# Fitting a nanobody to a DUF1918 protein

The starting nanobody covers a surface of strands and loops on a DUF1918 domain-containing protein from Streptomycetaceae, where leucines and methionines lie among polar and charged residues.

Target sequence: MYREGDYVEPVDEKVRAVRHPGQILMAQPLPTGLRLTVQPFDGGLMWAMPSDSVRRAQPPPTPNP

Starting nanobody: EVQLLESGGGEVQPGGSLRLSCAASGFTLSNYIMSWYRQAPGKQREWVSIINDRGSTDYAESVKGRFTISRDNAKNTLYLQMSSLRAEDTAVYYCARISFRYRGGRRTRIYRYWGQGTLVTVKP

Modelled complex:
Amino acid sequence: MYREGDYVEPVDEKVRAVRHPGQILMAQPLPTGLRLTVQPFDGGLMWAMPSDSVRRAQPPPTPNP
Amino acid sequence: EVQLLESGGGEVQPGGSLRLSCAASGFTLSNYIMSWYRQAPGKQREWVSIINDRGSTDYAESVKGRFTISRDNAKNTLYLQMSSLRAEDTAVYYCARISFRYRGGRRTRIYRYWGQGTLVTVKP
């Protein structure tokens, strides 16, 4: 089950090209599942997708100091 | 210290409009992800809207198309413009700053700093 703070990315390769991996900020319950609002690690625009259309992702390494 | 002070609540007729304000102090609002929540009597607090530091926004499905989140960086203030108000929008509205906890230089957890709330009542 997905929770706030989890790292996710879209399952579909073509969608991943524009909706980059990120961290769940909101998990809104819907009758058929969750709607996830995601903040990309690269600081880009937030995106939202149904929970059945994402998979777990690894966070990127942090930049060196 | 971090403080968030909501204002602009009141009574309004169905179909009416209100603009809520959230004055921030102790931090630069435009550097953070900010959000609005609401809590109706006897219910759990629910998310309403969110805006990130780049101006990207999202909304709960129940308010999409009727509410607009925005900010004024010069005034260090977050806004929620509400229109087409309905009885089910009656609630105490809270703004929140979303913050990240880091472990080993990696972002791991989210937590929130809350304001005190402002009451919106939409008459039946």
């Amino acid at each position: 089950m997905y929770r706030e703070g989890d790292y996710v990315e879209p399952v579909d390769e073509k969608v991943r090209a524009v909706r980059h991996p990120g961290q769940i900020l909101m998990a809104q319950p819907l009758p058929t599942g969750l709607r996830l609002t995601v903040q990309p690690f690269d600081g880009g625009l937030m995106w939202a997708m149904p929970s059945d259309s994402v998979r777990r992702a690894q966070p990127p390494p942090t930049p060196n100091p | 210290e971090v403080q968030l002070l909501e204002s602009g609540g009141g009574e309004v007729q169905p179909g009416g409009s209100l603009r809520l304000s959230c004055a921030a102090s102790g931090f630069t609002l435009s550097n953070y992800i900010m959000s609005w929540y609401r809590q109706a009597p006897g219910k759990q607090r629910e998310w309403v809207s969110i805006i990130n530091d780049r101006g990207s926004t999202d909304y709960a499905e129940s308010v999409k198309g009727r509410f607009t989140i925005s900010r004024d960086n010069a005034k260090n203030t977050l806004y929620l413009q509400m229109s087409s108000l309905r009885a089910e929008d009656t609630a105490v509205y809270y703004c929140a700053r979303i913050s990240f906890r880091y472990r080993g230089g990696r972002r791991t957890r989210i937590y929130r700093y809350w304001g005190q709330g402002t009451l919106v009542t939409v008459k039946p």

All structures and binding changes here come from a model's assessment of each mutant, not from measurement. Mutations are always in the nanobody, and each mutant is built on and compared with the current lead, the best design so far.

## 1. Positions 58, 107 and 108

What happens with isoleucine in place of Asp58, glycine in place of Arg107 and aspartate in place of Thr108?

Prediction: Predicted binding is reduced. In CDR2, Asp58 forms a salt bridge with target Arg35, while Arg107 in CDR3 hydrogen-bonds to target Tyr7 and Gln23, which Thr108 only grazes. The mutant cannot be placed reliably, and no single mutation can be blamed.

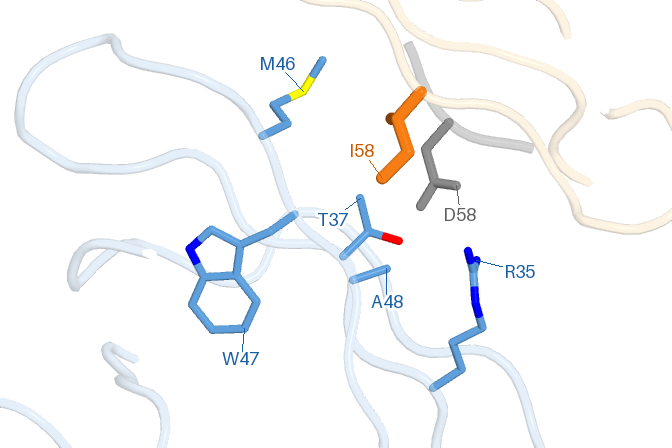
Isoleucine (orange) in place of Asp58 (gray), with target residues including Arg35 and Thr37 (blue). In every panel, a dashed line is a polar contact in that particular model; the description keeps to bonds found in a majority of the models.

## 2. Position 54

How does isoleucine in place of Arg54 fare?

Prediction: It improves predicted binding and becomes the current lead. Arginine at this CDR2 position only brushes target Gly43, whereas isoleucine rests against target Gly44 and Leu45. A compact hydrophobic side chain seems to suit this loop.

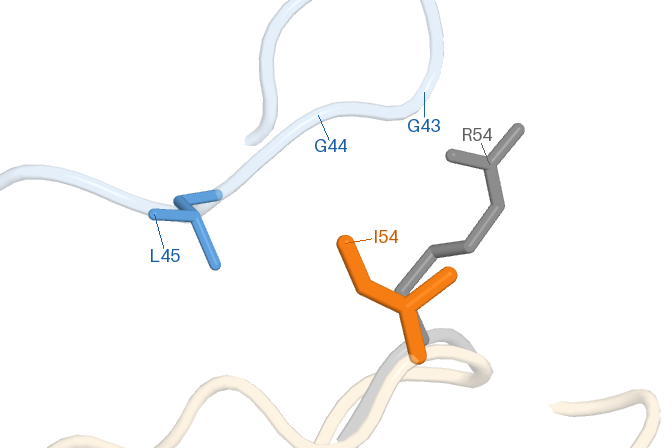
Isoleucine in place of Arg54, with target Gly43, Gly44 and Leu45.

## 3. Position 56

What about phenylalanine in place of Ser56?

Prediction: Modelled binding is reduced. The ring still touches target Met46, but gives up the CDR2 serine's hydrogen bond to that residue's backbone and its contact with target Leu45. Added bulk apparently cannot compensate.

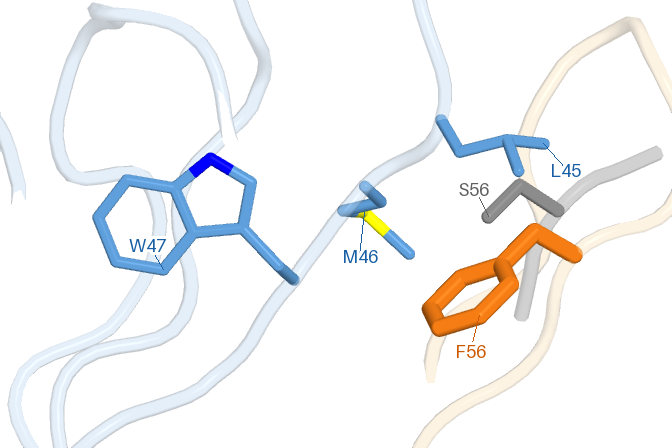
Phenylalanine in place of Ser56, with target Leu45, Met46 and Trp47.

## 4. Positions 54, 107 and 108

What follows from arginine in place of Ile54, leucine in place of Arg107 and aspartate in place of Thr108?

Prediction: Predicted binding is greatly reduced, and no dependable complex emerges. The mutations remove Ile54's packing, Arg107's salt bridge to target Asp6 in the current lead, and Thr108's side-chain hydrogen bond to target Tyr7. Any of these losses could contribute.

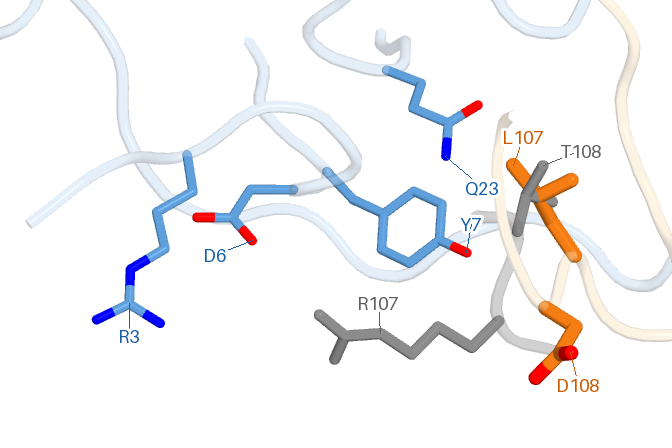
Leucine in place of Arg107 and aspartate in place of Thr108, with target Arg3, Asp6, Tyr7 and Gln23.

## 5. Position 110

What does leucine in place of Ile110 do?

Prediction: It leaves predicted binding essentially unchanged. This CDR3 position keeps its contact with target Leu25 and trades target Gly5 and Gln23 for Glu4, apparently an even exchange. Isoleucine stays.

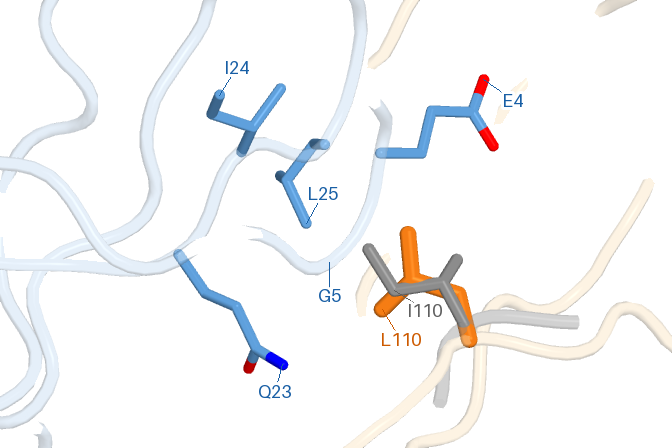
Leucine in place of Ile110, with target Glu4, Gly5, Gln23 and Leu25.

## 6. Position 102

And glutamine in place of Tyr102?

Prediction: Computed binding is about the same, so tyrosine stays. Target Thr62 loses both the CDR3 ring's packing and a hydrogen bond from the backbone of nanobody Gly105, suggesting that these contacts contribute little.

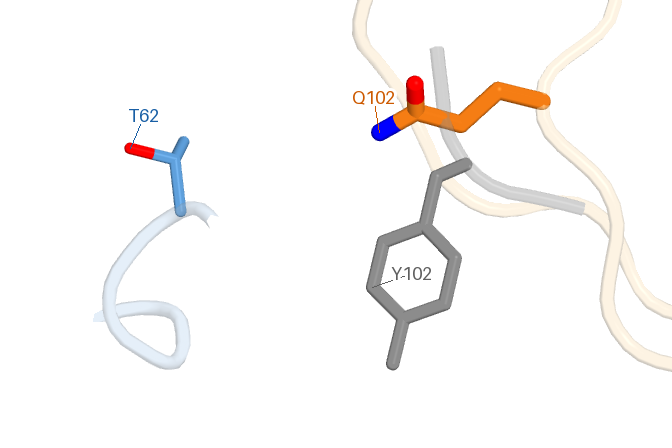
Glutamine in place of Tyr102, with target Thr62.

## 7. Position 110

How does proline in place of Ile110 compare?

Prediction: Predicted binding is improved, and proline is carried forward. It only skims target Gly5, Gln23 and Leu25, where isoleucine packs, while nanobody Glu61 shifts its packing from target Arg35 to Leu30. The contacts offer no clear explanation, though proline may restrain CDR3 in a useful shape.

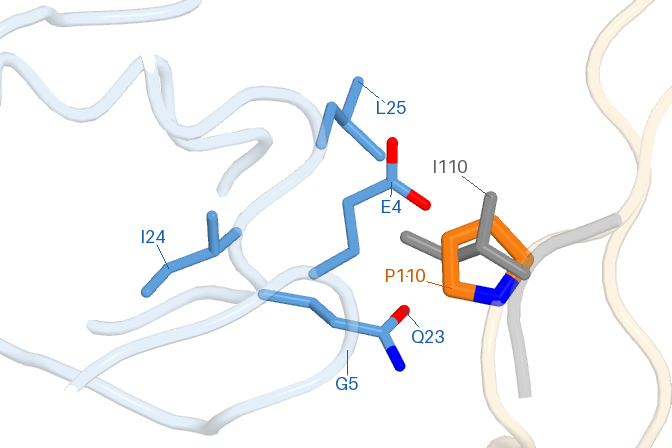
Proline in place of Ile110, with target Gly5, Gln23 and Leu25.

## 8. Position 100

What comes of threonine in place of Phe100?

Prediction: With improved predicted binding, this mutant becomes the current lead. Threonine hardly reaches target Gln23 and Leu25, against which phenylalanine lies, but nanobody Tyr102 gains packing with target Tyr7 and Phe41. The smaller residue may let CDR3 settle differently.

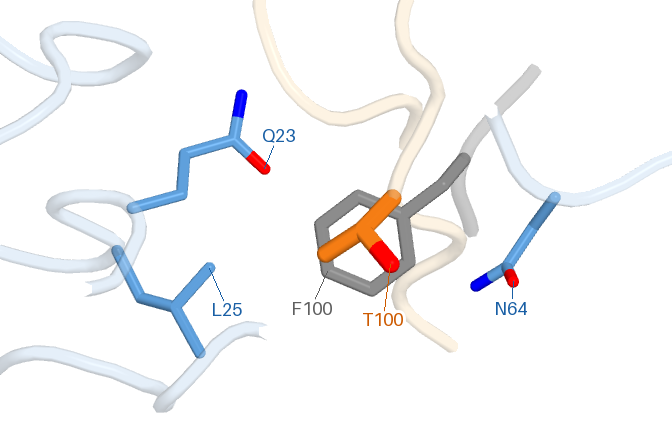
Threonine in place of Phe100, with target Gln23, Leu25 and Asn64.

## 9. Position 112

What is the effect of histidine in place of Arg112?

Prediction: The mutation reduces predicted binding. This CDR3 arginine forms a salt bridge with target Glu4 and a hydrogen bond to the backbone of target Leu25. Histidine keeps neither, probably because it is shorter and mostly uncharged.

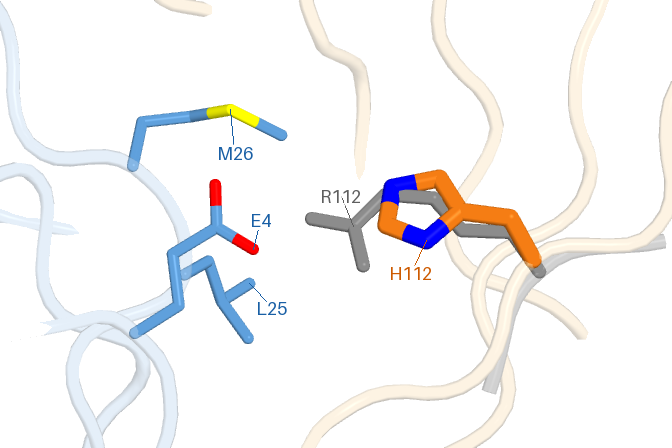
Histidine in place of Arg112, with target Glu4, Leu25 and Met26.

## 10. Position 102

What about asparagine in place of Tyr102?

Prediction: Expected binding is reduced. Tyrosine now nestles against target Tyr7, Gln23, Phe41 and Pro63, whereas asparagine offers only a hydrogen bond to Tyr7. Since glutamine is tolerated in an earlier lead, the ring's value probably depends on its new surroundings.

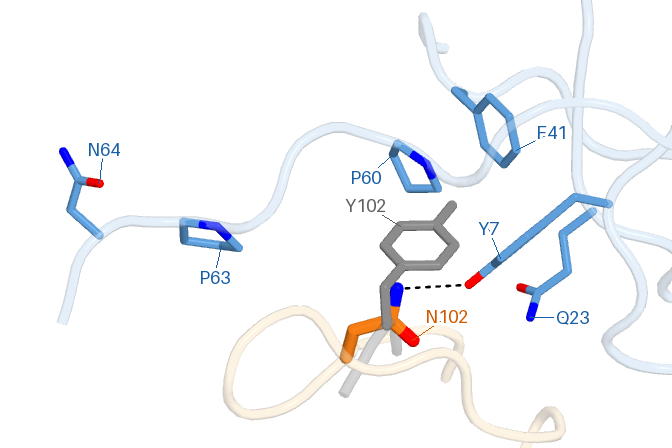
Asparagine in place of Tyr102, with target Tyr7, Gln23, Phe41 and Pro63.

## 11. Position 105

How does glutamine in place of Gly105 fare?

Prediction: Predicted binding holds roughly steady, and glycine stays. This CDR3 position goes from scarcely touching the target to packing against its Gln58. Nanobody Arg107 loses packing with target Tyr7, perhaps offsetting the gain.

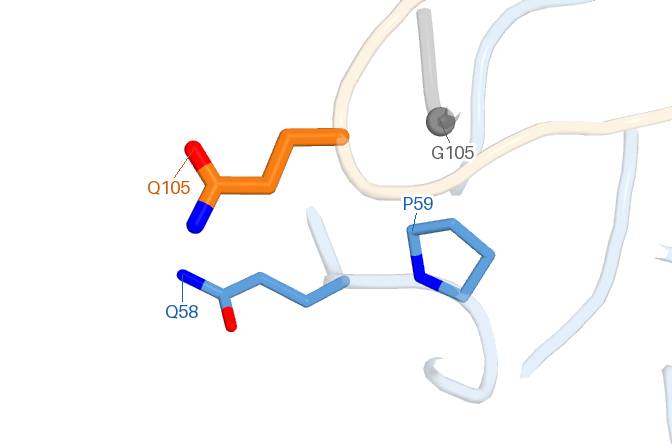
Glutamine in place of Gly105, with target Gln58 and Pro59 and the old nanobody overlaid on the new pose.

## 12. Positions 58, 107 and 110

What happens with isoleucine in place of Asp58 and leucine in place of both Arg107 and Pro110?

Prediction: Predicted binding is sharply reduced, and the nanobody docks differently. Ile58 meets target Leu25 and Met26, but the salt bridges to target Arg35 and Asp6 disappear, and neither new leucine makes firm contact. The charge pairs may help orient the nanobody.

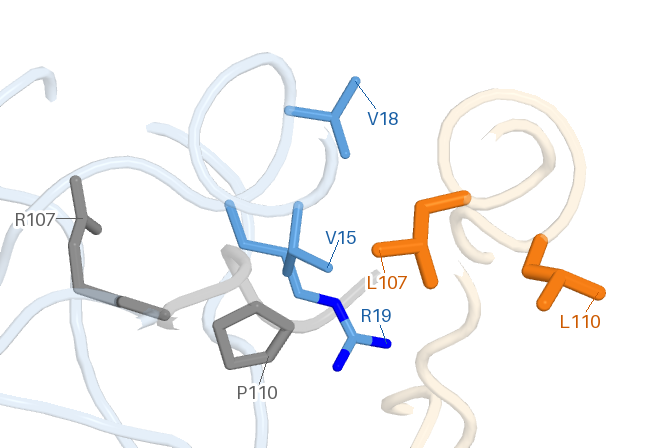
Leucine in place of Arg107 and Pro110, with target Val15, Val18 and Arg19 and the old nanobody overlaid on the new pose.

## 13. Position 35

What does histidine in place of Ser35 do?

Prediction: It greatly reduces predicted binding, leaving the docking uncertain. This CDR1 serine has no lasting contact with the target, so lost contacts do not explain the result. The ring may be too bulky here.

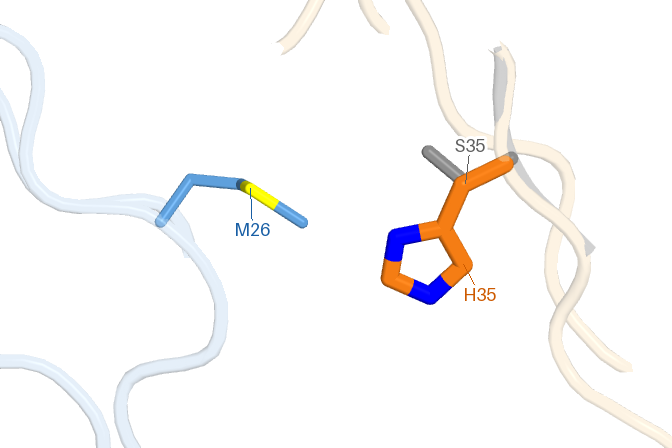
Histidine in place of Ser35, overlaid on the earlier design's pose, with target Met26.

## 14. Positions 53, 59 and 108

What follows from arginine in place of Asp53, tryptophan in place of Tyr59 and alanine in place of Thr108?

Prediction: Modelled binding is improved, and all three are kept. In CDR2, position 53 loses a faint contact with target Gly43, while Trp59 gains a backbone hydrogen bond to target Gln28. Ala108 keeps threonine's backbone bond to target Gln23 and adds others to target Gly5 and Tyr7. Closer backbone pairing may help, but no mutation can be credited alone.

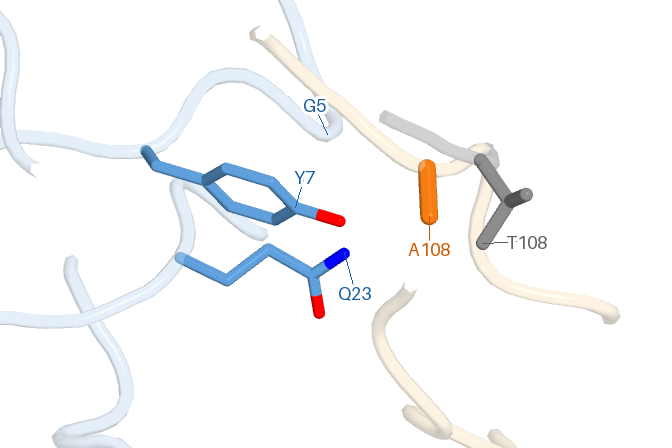
Alanine in place of Thr108, with target Gly5, Tyr7 and Gln23.

## 15. Position 58

How does phenylalanine in place of Asp58 compare?

Prediction: Predicted binding is much reduced. The ring lies against target Thr37, Met46, Trp47 and Ala48, but this apparently cannot replace aspartate's salt bridge to target Arg35 and hydrogen bond to Thr37.

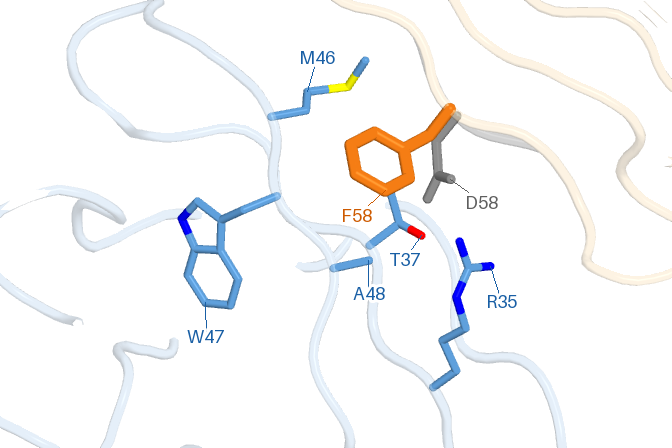
Phenylalanine in place of Asp58, with target Arg35, Thr37 and Met46.

## 16. Position 35

What comes of valine in place of Ser35?

Prediction: Predicted binding is effectively unchanged, so serine stays. Valine and nanobody Ile50 gain packing with target Met26, which serine only grazes, while nanobody Pro110 loses packing with target Leu25. These changes may cancel out.

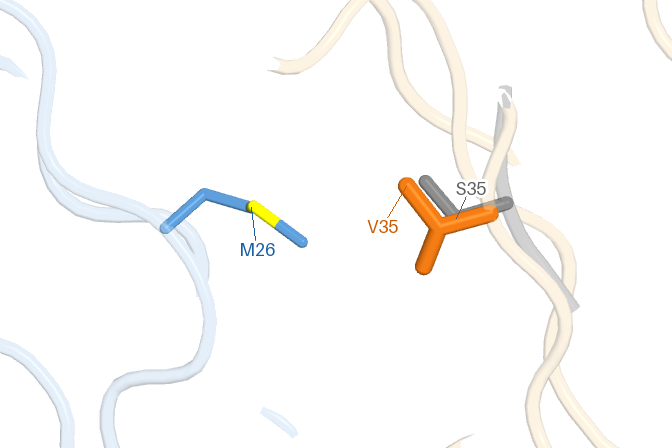
Valine in place of Ser35, with target Met26.

## What does this target want from a binder?

Mutant 14 is the best overall, with a confidently modelled interface and predicted binding greatly improved over the start. It carries Arg53, Ile54, Trp59, Thr100, Ala108 and Pro110.

Final nanobody: EVQLLESGGGEVQPGGSLRLSCAASGFTLSNYIMSWYRQAPGKQREWVSIINRIGSTDWAESVKGRFTISRDNAKNTLYLQMSSLRAEDTAVYYCARISTRYRGGRRARPYRYWGQGTLVTVKP

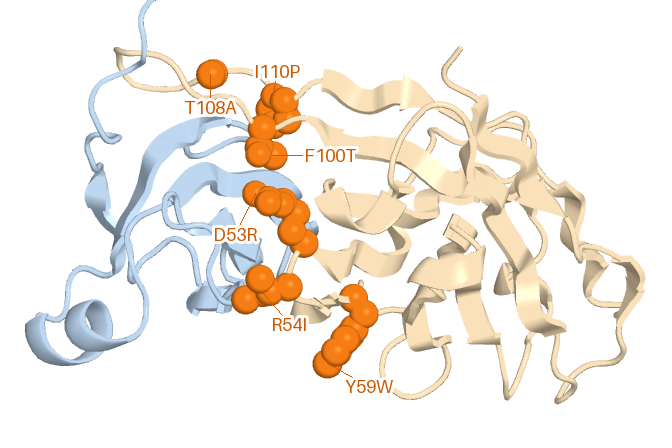
The final complex, with the target pale blue, the nanobody pale orange and the mutated side chains as orange spheres.

In CDR2, the predictions favor aspartate at 58 facing target Arg35, a small hydrogen-bonding residue at 56 and a hydrophobic one at 54 beside target Leu45. Nanobody Ile33, Trp47, Ile50 and Asn52, never varied, cover target Leu25, Met26, Gln39 and Met46.

In CDR3, they favor threonine at 100, proline at 110, an aromatic ring at 102 once it reaches target Tyr7 and Phe41, and arginine at 112 opposite target Glu4. Arg107, paired with target Asp6, and the backbone bonds of Ala108 also look useful, although both positions change only in combined mutants.

The predictions argue against large rings at 35 and 56, and against trading salt bridges for hydrophobic bulk.